The target is a DUF1905 domain-containing protein from Microbacterium. Its binding site is an aromatic patch on β-strands and nearby loops, bordered by arginines and lysines.

Target sequence: MADPRLEVYRRDQVYPVRMIIEFDGDVFRWDAREDSAWFFTAVPPELSEEIREIPRPYRGFGSVRVRAQIGGSEWSTSIFPGSSGSYVLPLKKKVRDAESLVEGGPVSVRLEVLDG

Starting design, a 68-residue minibinder: QEFKFDESFLREYRRLREEGRGRDAAFFVIMHALQNYDDDEAREFMRQFAEYVPDFDSSEIEEFLRNN

Here is the predicted structure of the unmutated complex.
């Protein structure tokens, strides 16, 4: 069982199991400019740690590519490390409008990590 | 599908660049795109912005597009 060629087969493999998480969170606001705000929800800390442990190619700003689903809306985006260590999911305007998301209100999220 | 870059938006990008905060400037543009546009449209917004500001370094935005 010490054949080096057999050991190589596992070294470069991408994570074989799809990582899909579901969580409930709150919508929060961040003032980007005097006349513009951004909206997010945070991936819970325990789930954020699991995502952080996935080997993946570097993606500027520590970002992770995901497929997100909220209600009837599904889209591809990135999540980003927040100041608390939890990833944050940007909530684009079209989704906020379609799913009636408001600052301080609840949101239920399904994320699939795409570059696991 | 031509994007407009209003003066307030350009002023903020320029301010961050002039303060030596190039990564913050790029993040500002990237996040604006992700907050306002669908997948491919957000990428096109970022690409057009990088072409629009030839006198300011857009390399962090270009790197993000290449890697994401």
């Amino acid at each position: 069982m010490a054949d080096p060629r057999l050991e190589v087969y596992r070294r470069d493999q991408v994570y074989p199991v799809r990582m899909i998480i579901e969580f409930d969170g709150d919508v929060f606001r961040w003032d980007a400019r005097e006349d513009s705000a951004w909206f997010f929800t945070a991936v819970p800390p325990e789930l954020s740690e699991e995502i952080r442990e996935i080997p993946r190619p570097y993606r500027g700003f520590g970002s992770v590519r995901v497929r997100a689903q909220i209600g009837g809306s599904e889209w591809s985006t990135s999540i980003f490390p927040g100041s608390s260590g939890s990833y944050v999911l940007p909530l684009k305007k079209k989704v906020r409008d379609a799913e009636s998301l408001v600052e301080g209100g609840p949101v239920s999220v399904r994320l699939e990590v795409l570059d696991g | 599908q031509e994007f407009k870059f209003d003066e307030s938006f350009l002023r903020e990008y320029r301010r961050l660049r002039e303060e030596g905060r190039g990564r913050d400037a790029a993040f500002f543009v990237i996040m604006h795109a992700l907050q306002n546009y669908d997948d491919d449209e957000a990428r096109e917004f970022m690409r057009q912005f990088a072409e629009y500001v030839p006198d300011f370094d857009s390399s962090e935005i270009e790197e993000f597009l290449r890697n994401n």

All structures and outcomes here are computed rather than measured, so read each effect on binding as a prediction.

At the start, the binder's helix 2 lays F27, F28, I30, M31 and L34 across the target's W38, F40, F61, F80 and P90. Helix 1 meets target R33, and helix 4 lies beside the target loop bearing R59 and F61. Each mutant is made from the current lead, initially this design.

## Mutant 1

Problem: Would you expect F27→M, H32→Y and Q35→D to loosen the binder's hold?

Solution: Yes, the predicted hold loosens greatly. In helix 2, Q35 rests against target W38 and hydrogen-bonds to the backbones of target F39 and K93. The shorter aspartate bonds to K93 and pairs with target R96, but loses W38 and F39. The methionine adds target W30, the tyrosine only grazes W38, and the pose shifts. Losing glutamine may matter, but its effect is not isolated.

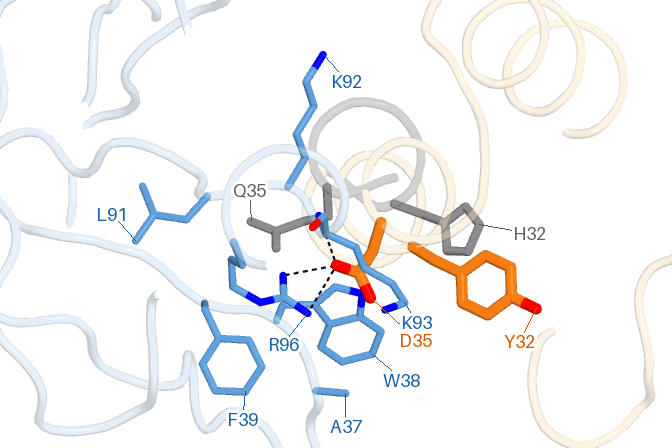
Q35→D and H32→Y near target W38, F39, K93 and R96, with old side chains gray, new ones orange and target residues blue. Dashes in these pictures mark polar contacts in a single prediction; some don't hold up in repeat predictions, and the text doesn't count them.

## Mutant 2

Problem: Does F64→W sacrifice binding strength?

Solution: No, predicted strength improves, and this becomes the current lead. From helix 4, phenylalanine touches target F61 and F80. Tryptophan keeps both and reaches target R59 and S63, so its broader ring probably covers this loop better.

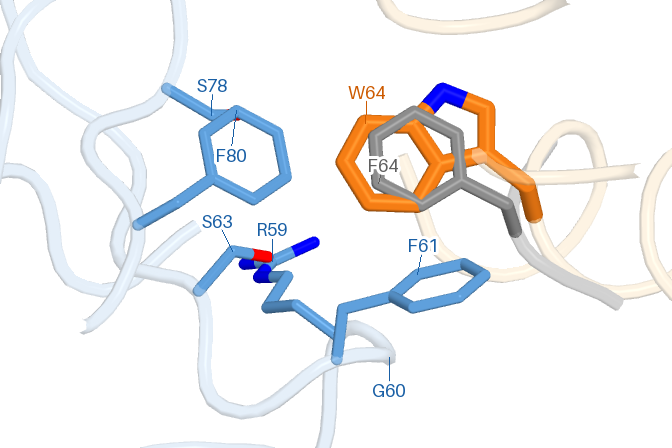
F64→W beside target R59, F61, S63 and F80.

## Mutant 3

Problem: Can you tell whether F28→H, D39→I and W64→F damage the interface?

Solution: No damage is predicted, nor any gain, so the lead stays. Binder H28 adds a hydrogen bond to target R33, and I39 trades a salt bridge with target R65 for contact with target S76. Binder F64 touches only target F80, a retreat the other replacements may offset.

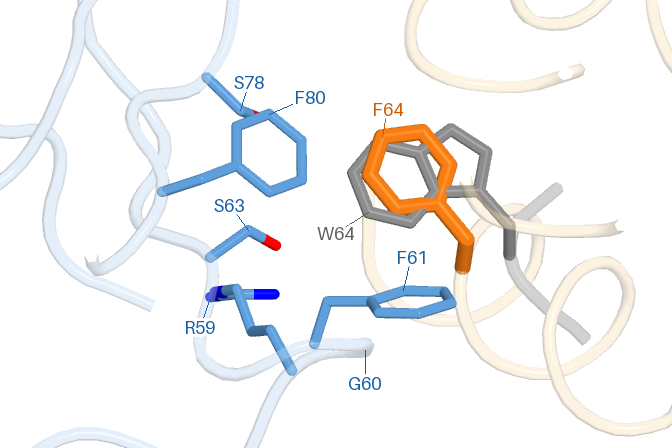
W64→F beside target R59, F61, S63 and F80.

## Mutant 4

Problem: Would you expect F28→Y to loosen the hold?

Solution: No, the modelled hold is about the same, and the lead keeps F28. Either ring on helix 2 lies against target R33 and W38. Tyrosine adds a hydrogen bond to R33, perhaps worth little because water competes for it.

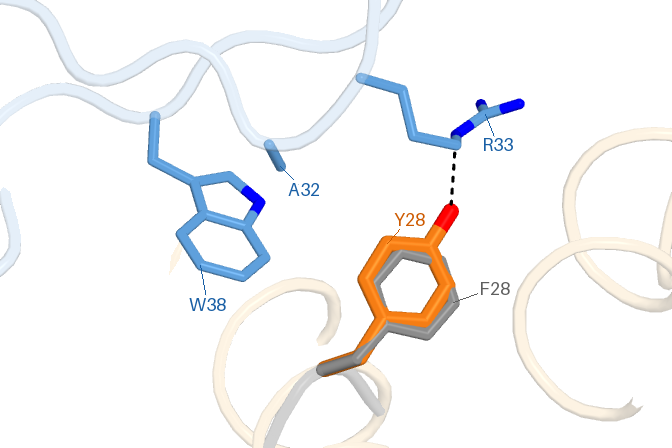
F28→Y beside target R33 and W38.

## Mutant 5

Problem: Does L34→F sacrifice binding strength?

Solution: Yes, predicted strength falls. This helix 2 leucine touches target F80, and phenylalanine adds target T77 and P90. However, binder F27, D38 and W64 lose target W38, K94 and R59 respectively, suggesting that the ring disturbs the fit elsewhere.

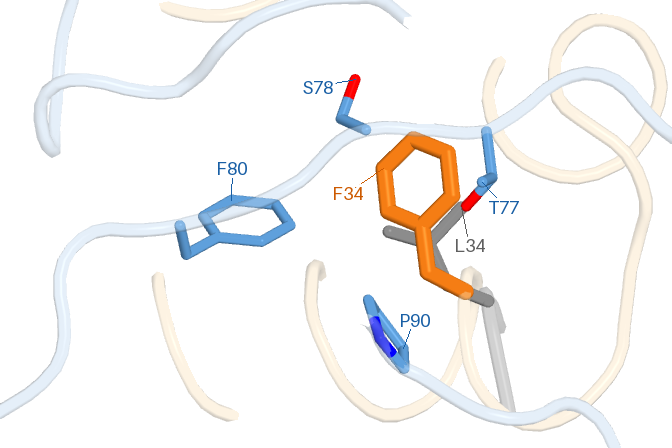
L34→F among target T77, F80 and P90.

## Mutant 6

Problem: Do F9→Y, L34→H and N67→W damage the interface?

Solution: Yes, binding is predicted to suffer badly. Binder Y9 in helix 1 loses target R33, while W67 in helix 4 gains target Y58. Binder H34 reaches target T77 and P90, placing a polar ring on a largely nonpolar patch. That may be costly, though blame cannot be apportioned.

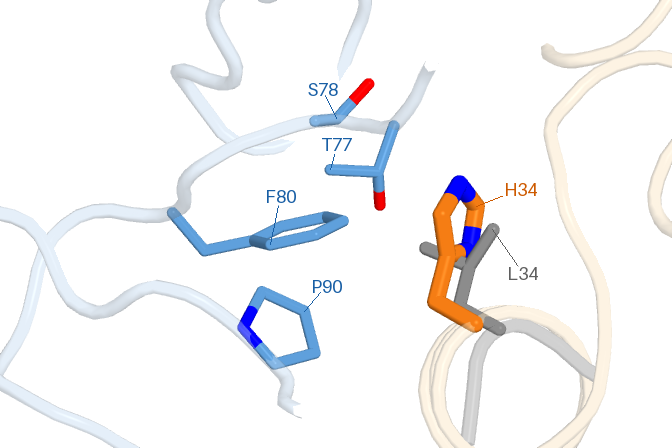
L34→H among target T77, F80 and P90.

## Mutant 7

Problem: Would you expect E51→R to loosen the hold?

Solution: No, the predicted hold is essentially unchanged, and the lead stays. Neither side chain at this helix 3 position steadily touches the target, which probably explains why reversing the charge matters so little.

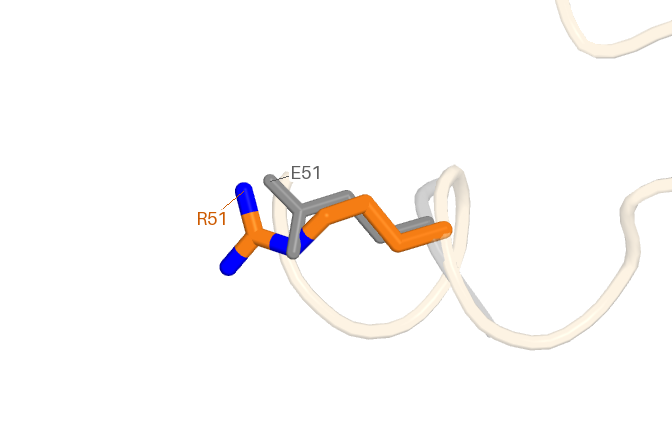
E51→R, with no target residue near enough to draw.

## Mutant 8

Problem: Does F27→L sacrifice binding strength?

Solution: No, computed strength is preserved, though the lead keeps F27. Leucine gives up target W38 but still meets target F61 and F80. A medium-sized hydrophobic side chain apparently suffices here.

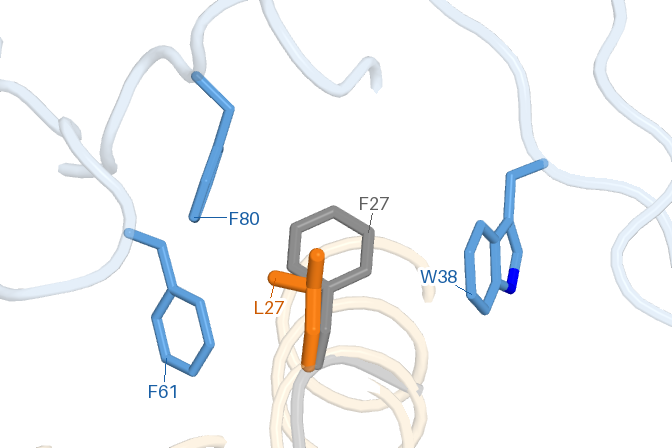
F27→L among target W38, F61 and F80.

## Mutant 9

Problem: Can you tell whether R23→L, F27→L and Q35→R damage the interface?

Solution: Yes, predicted binding suffers severely. The mutant cannot be placed reliably, so its contacts are unknown. Since F27→L is tolerated alone, suspicion falls on losing binder R23, which lies against target F61, or on replacing Q35 with a positive charge near target K92 and R96.

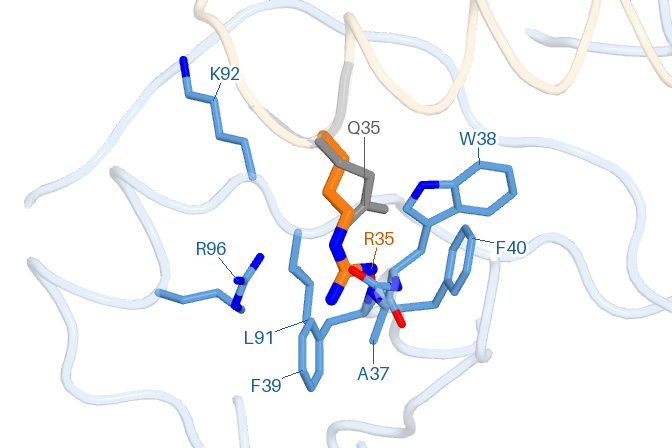
Q35→R, laid onto the earlier design's pose, near target W38, F39, K92 and R96.

## Mutant 10

Problem: Would you expect F28→M, L34→F and N67→Q to loosen the hold?

Solution: Yes, the modelled hold is far looser. Binder M28 loses target R33 and only brushes W38, while binder Q67 adds a hydrogen bond to the backbone of target G60. Binder R43 also nears target R65, a like charge. L34→F is unfavorable alone, and losing the ring at position 28 may compound it.

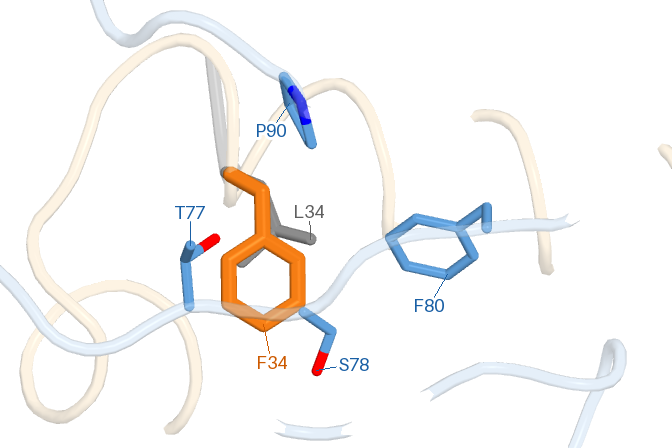
L34→F beside target T77, S78, F80 and P90.

## Mutant 11

Problem: Do E12→D, M31→H and Q35→E sacrifice binding strength?

Solution: Yes, predicted strength drops sharply, and no dependable pose emerges. In the lead, E12 touches target R33, and M31 nestles among target W38, F40, F80 and P90. A rigid, polar histidine plausibly suits that pocket less than flexible methionine does, but the other replacements may contribute.

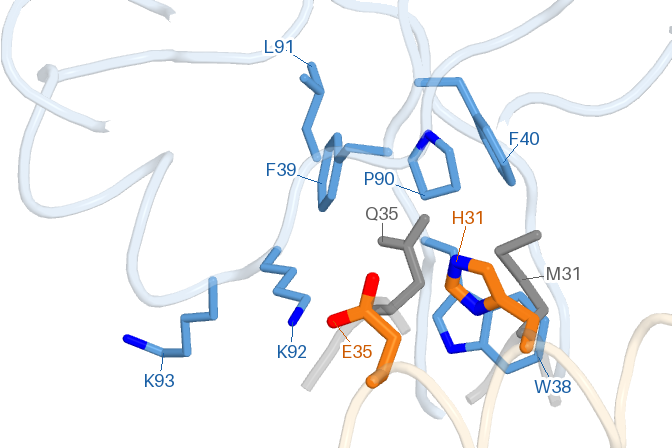
Q35→E and M31→H near target W38, F40, P90 and K93.

## Mutant 12

Problem: Does L34→Y damage the interface?

Solution: Yes, binding is expected to suffer. Like phenylalanine, tyrosine adds target T77 and P90, while binder F27 loses target W38 and binder D38 loses target K94. The repetition suggests that an aromatic ring is too bulky here.

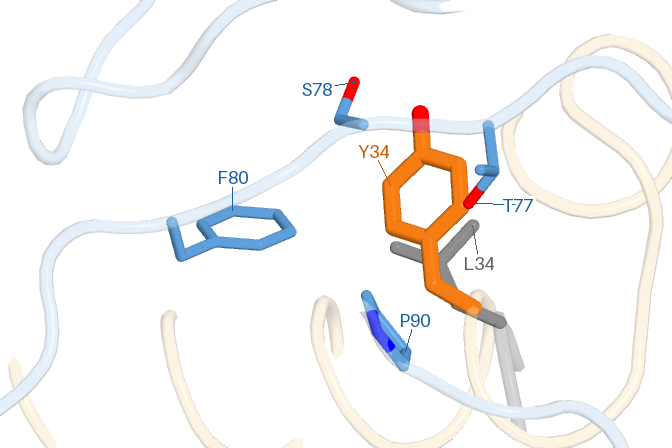
L34→Y among target T77, F80 and P90.

## Mutant 13

Problem: Would you expect F27→W, Q35→E and D39→I to loosen the hold?

Solution: Yes, the predicted hold loosens greatly. Binder W27 loses target W38, and binder I39 exchanges target R65 for S76 and T77. Binder E35 pairs with target R96 but loses the hydrogen bond to target F39's backbone. Glutamate lacks glutamine's side-chain donor, a plausible but unisolated cause.

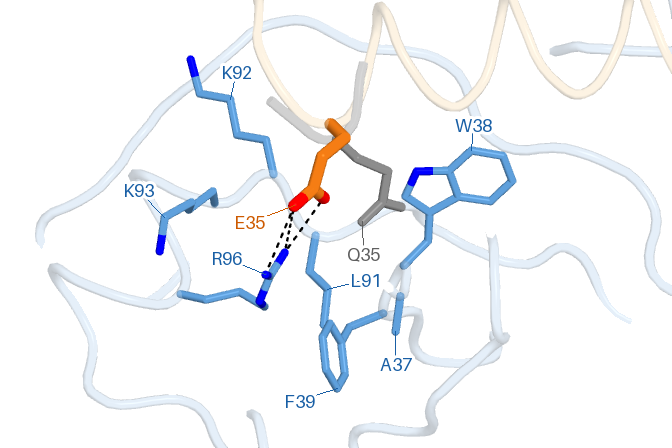
Q35→E near target W38, F39, K93 and R96.

## Mutant 14

Problem: Does F27→W alone sacrifice binding strength?

Solution: Yes, computed strength declines. Both rings meet target W38, F61 and F80, so the direct contacts do not explain it. The extra bulk may nudge helix 2, as binder Q35 gains target R96 and binder D38 loses target K94.

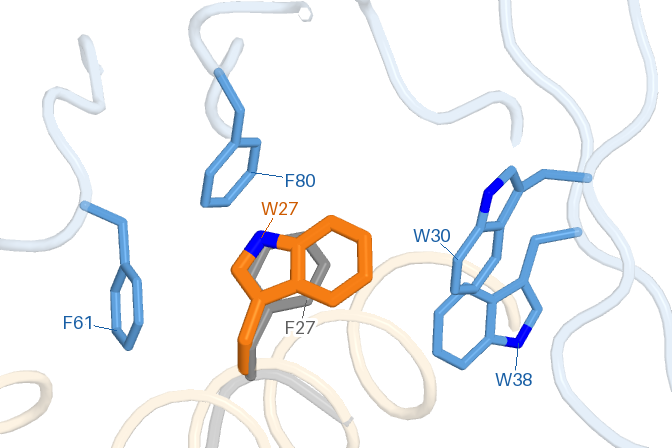
F27→W among target W30, W38, F61 and F80.

## Mutant 15

Problem: Can you tell whether S59→G damages the interface?

Solution: Yes, predicted binding suffers, although neither residue steadily touches the target. Binder W64 and N68 each lose an interaction with target R59. Glycine forms helices poorly and may unsettle helix 4, which positions them.

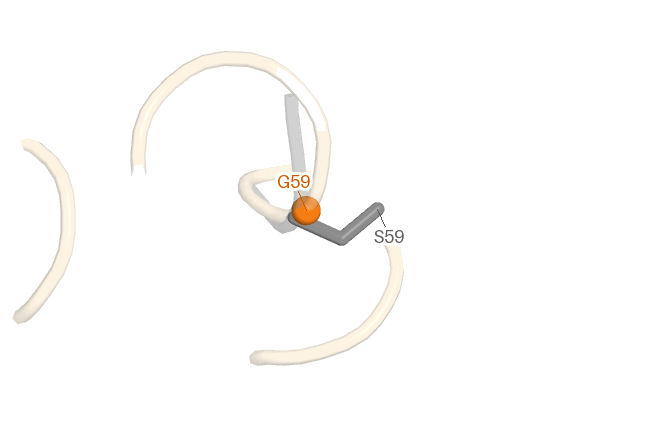
S59→G, with no target residue near enough to draw.

## Mutant 16

Problem: Would you expect N36→L to loosen the hold?

Solution: Yes, it loosens in the model. Both side chains on helix 2 merely graze target K92, leaving the cause unclear. It may be indirect, since binder F27, D38 and W64 lose target W38, K94 and R59 respectively.

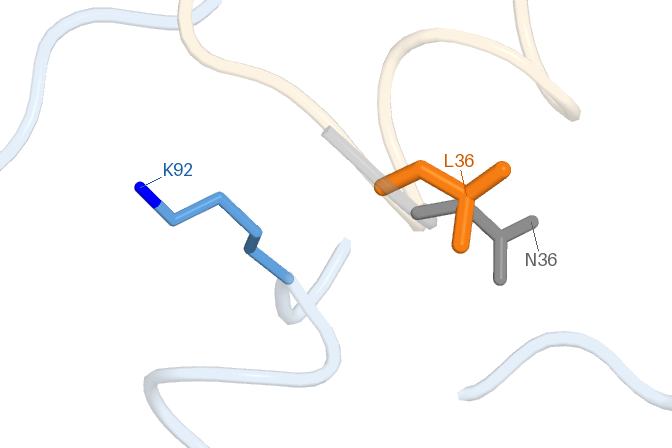
N36→L beside target K92.

## Mutant 17

Problem: Does S8→A sacrifice binding strength?

Solution: No, predicted strength is preserved, and the lead stays. Alanine in helix 1 gives up serine's hydrogen bond to target R33 and just skims target D35. That bond seems dispensable, perhaps because other binder residues also engage R33.

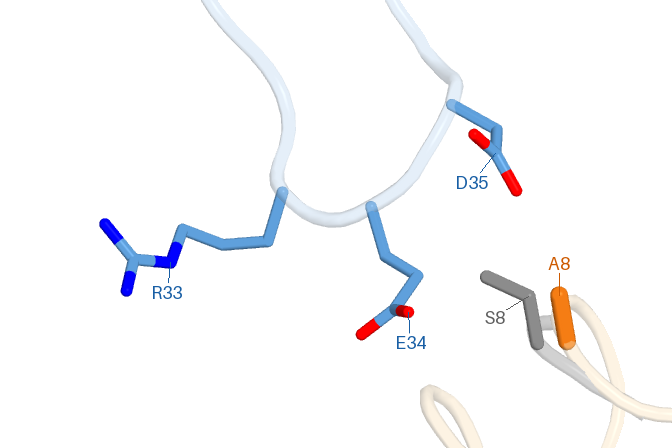
S8→A near target R33, E34 and D35.

## Mutant 18

Problem: Do D39→W, E63→D and N67→L damage the interface?

Solution: No, they are predicted to benefit binding, and this becomes the current lead. In helix 3, W39 replaces a salt bridge to target R65 with packing against target R65, S76 and T77. In helix 4, L67 keeps its contacts with target R59 and adds target Y58, while binder D63 loses glutamate's faint touch on Y58. Broader nonpolar coverage may explain the gain, but no single replacement can be credited.

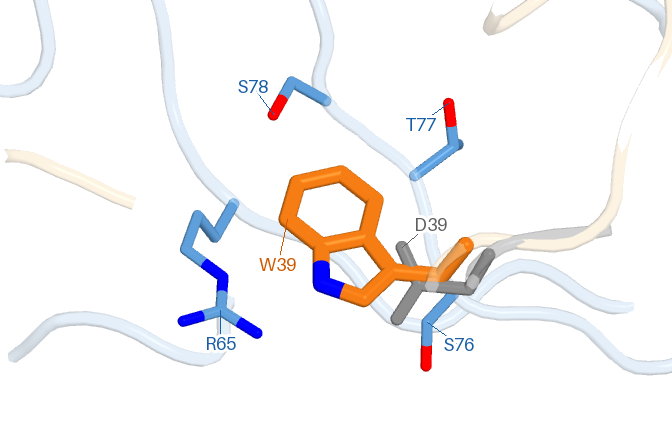
D39→W beside target R65, S76 and T77.

## Mutant 19

Problem: Would you expect F28→Y, H32→D and L67→N to loosen the hold?

Solution: No, the predicted hold is about the same, so the lead stays. Binder Y28 hydrogen-bonds to target R33, and binder D32 pairs with R33 and bonds to target W38. Those gains may be offset as binder S8 and F27 lose these partners. Binder N67 keeps leucine's contacts, suggesting that leucine is not essential.

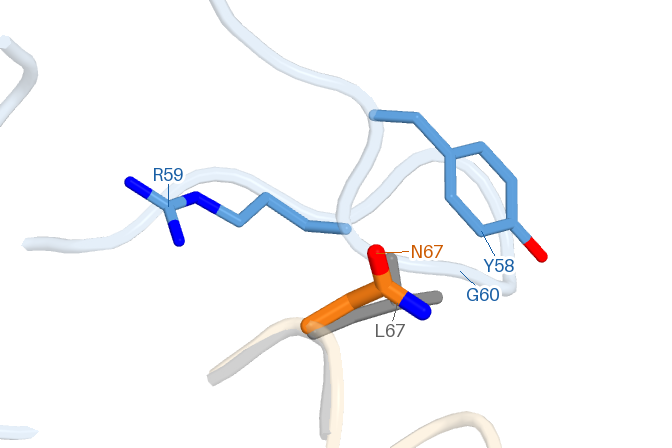
L67→N beside target Y58, R59 and G60.

## What the target wants

The best design is mutant 18, which carries D39→W, E63→D, F64→W and N67→L. It is predicted to bind far better than the start, with a confidently modelled interface.

Final sequence: QEFKFDESFLREYRRLREEGRGRDAAFFVIMHALQNYDWDEAREFMRQFAEYVPDFDSSEIEDWLRLN

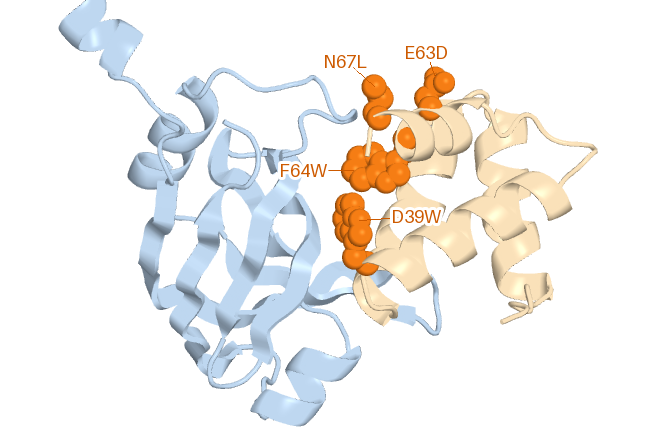
The final complex, with the target pale blue, the binder pale orange and side chains that differ from the start as orange spheres.

The predictions favor a closely fitting hydrophobic face on helix 2 against the target's aromatic patch: phenylalanine or leucine at binder position 27, a ring at 28, methionine at 31 and leucine at 34. They also favor keeping binder Q35, which bonds to the target backbone, though the evidence for M31 and Q35 comes only from combined replacements. At the edges, they favor tryptophan at binder position 64 beside target F61, and W39 against target R65, S76 and T77 when introduced with D63 and L67. Binder D6 pairs with target R33, and binder D38 with target K92 and K94.

The predictions disfavor rings at binder position 34, tryptophan at 27, leucine at 36, glycine at 59 and, less certainly, a charge at 35 or histidine at 31. Extra polar bonds to target R33 bring no evident benefit, and new contacts are best judged alongside those they displace.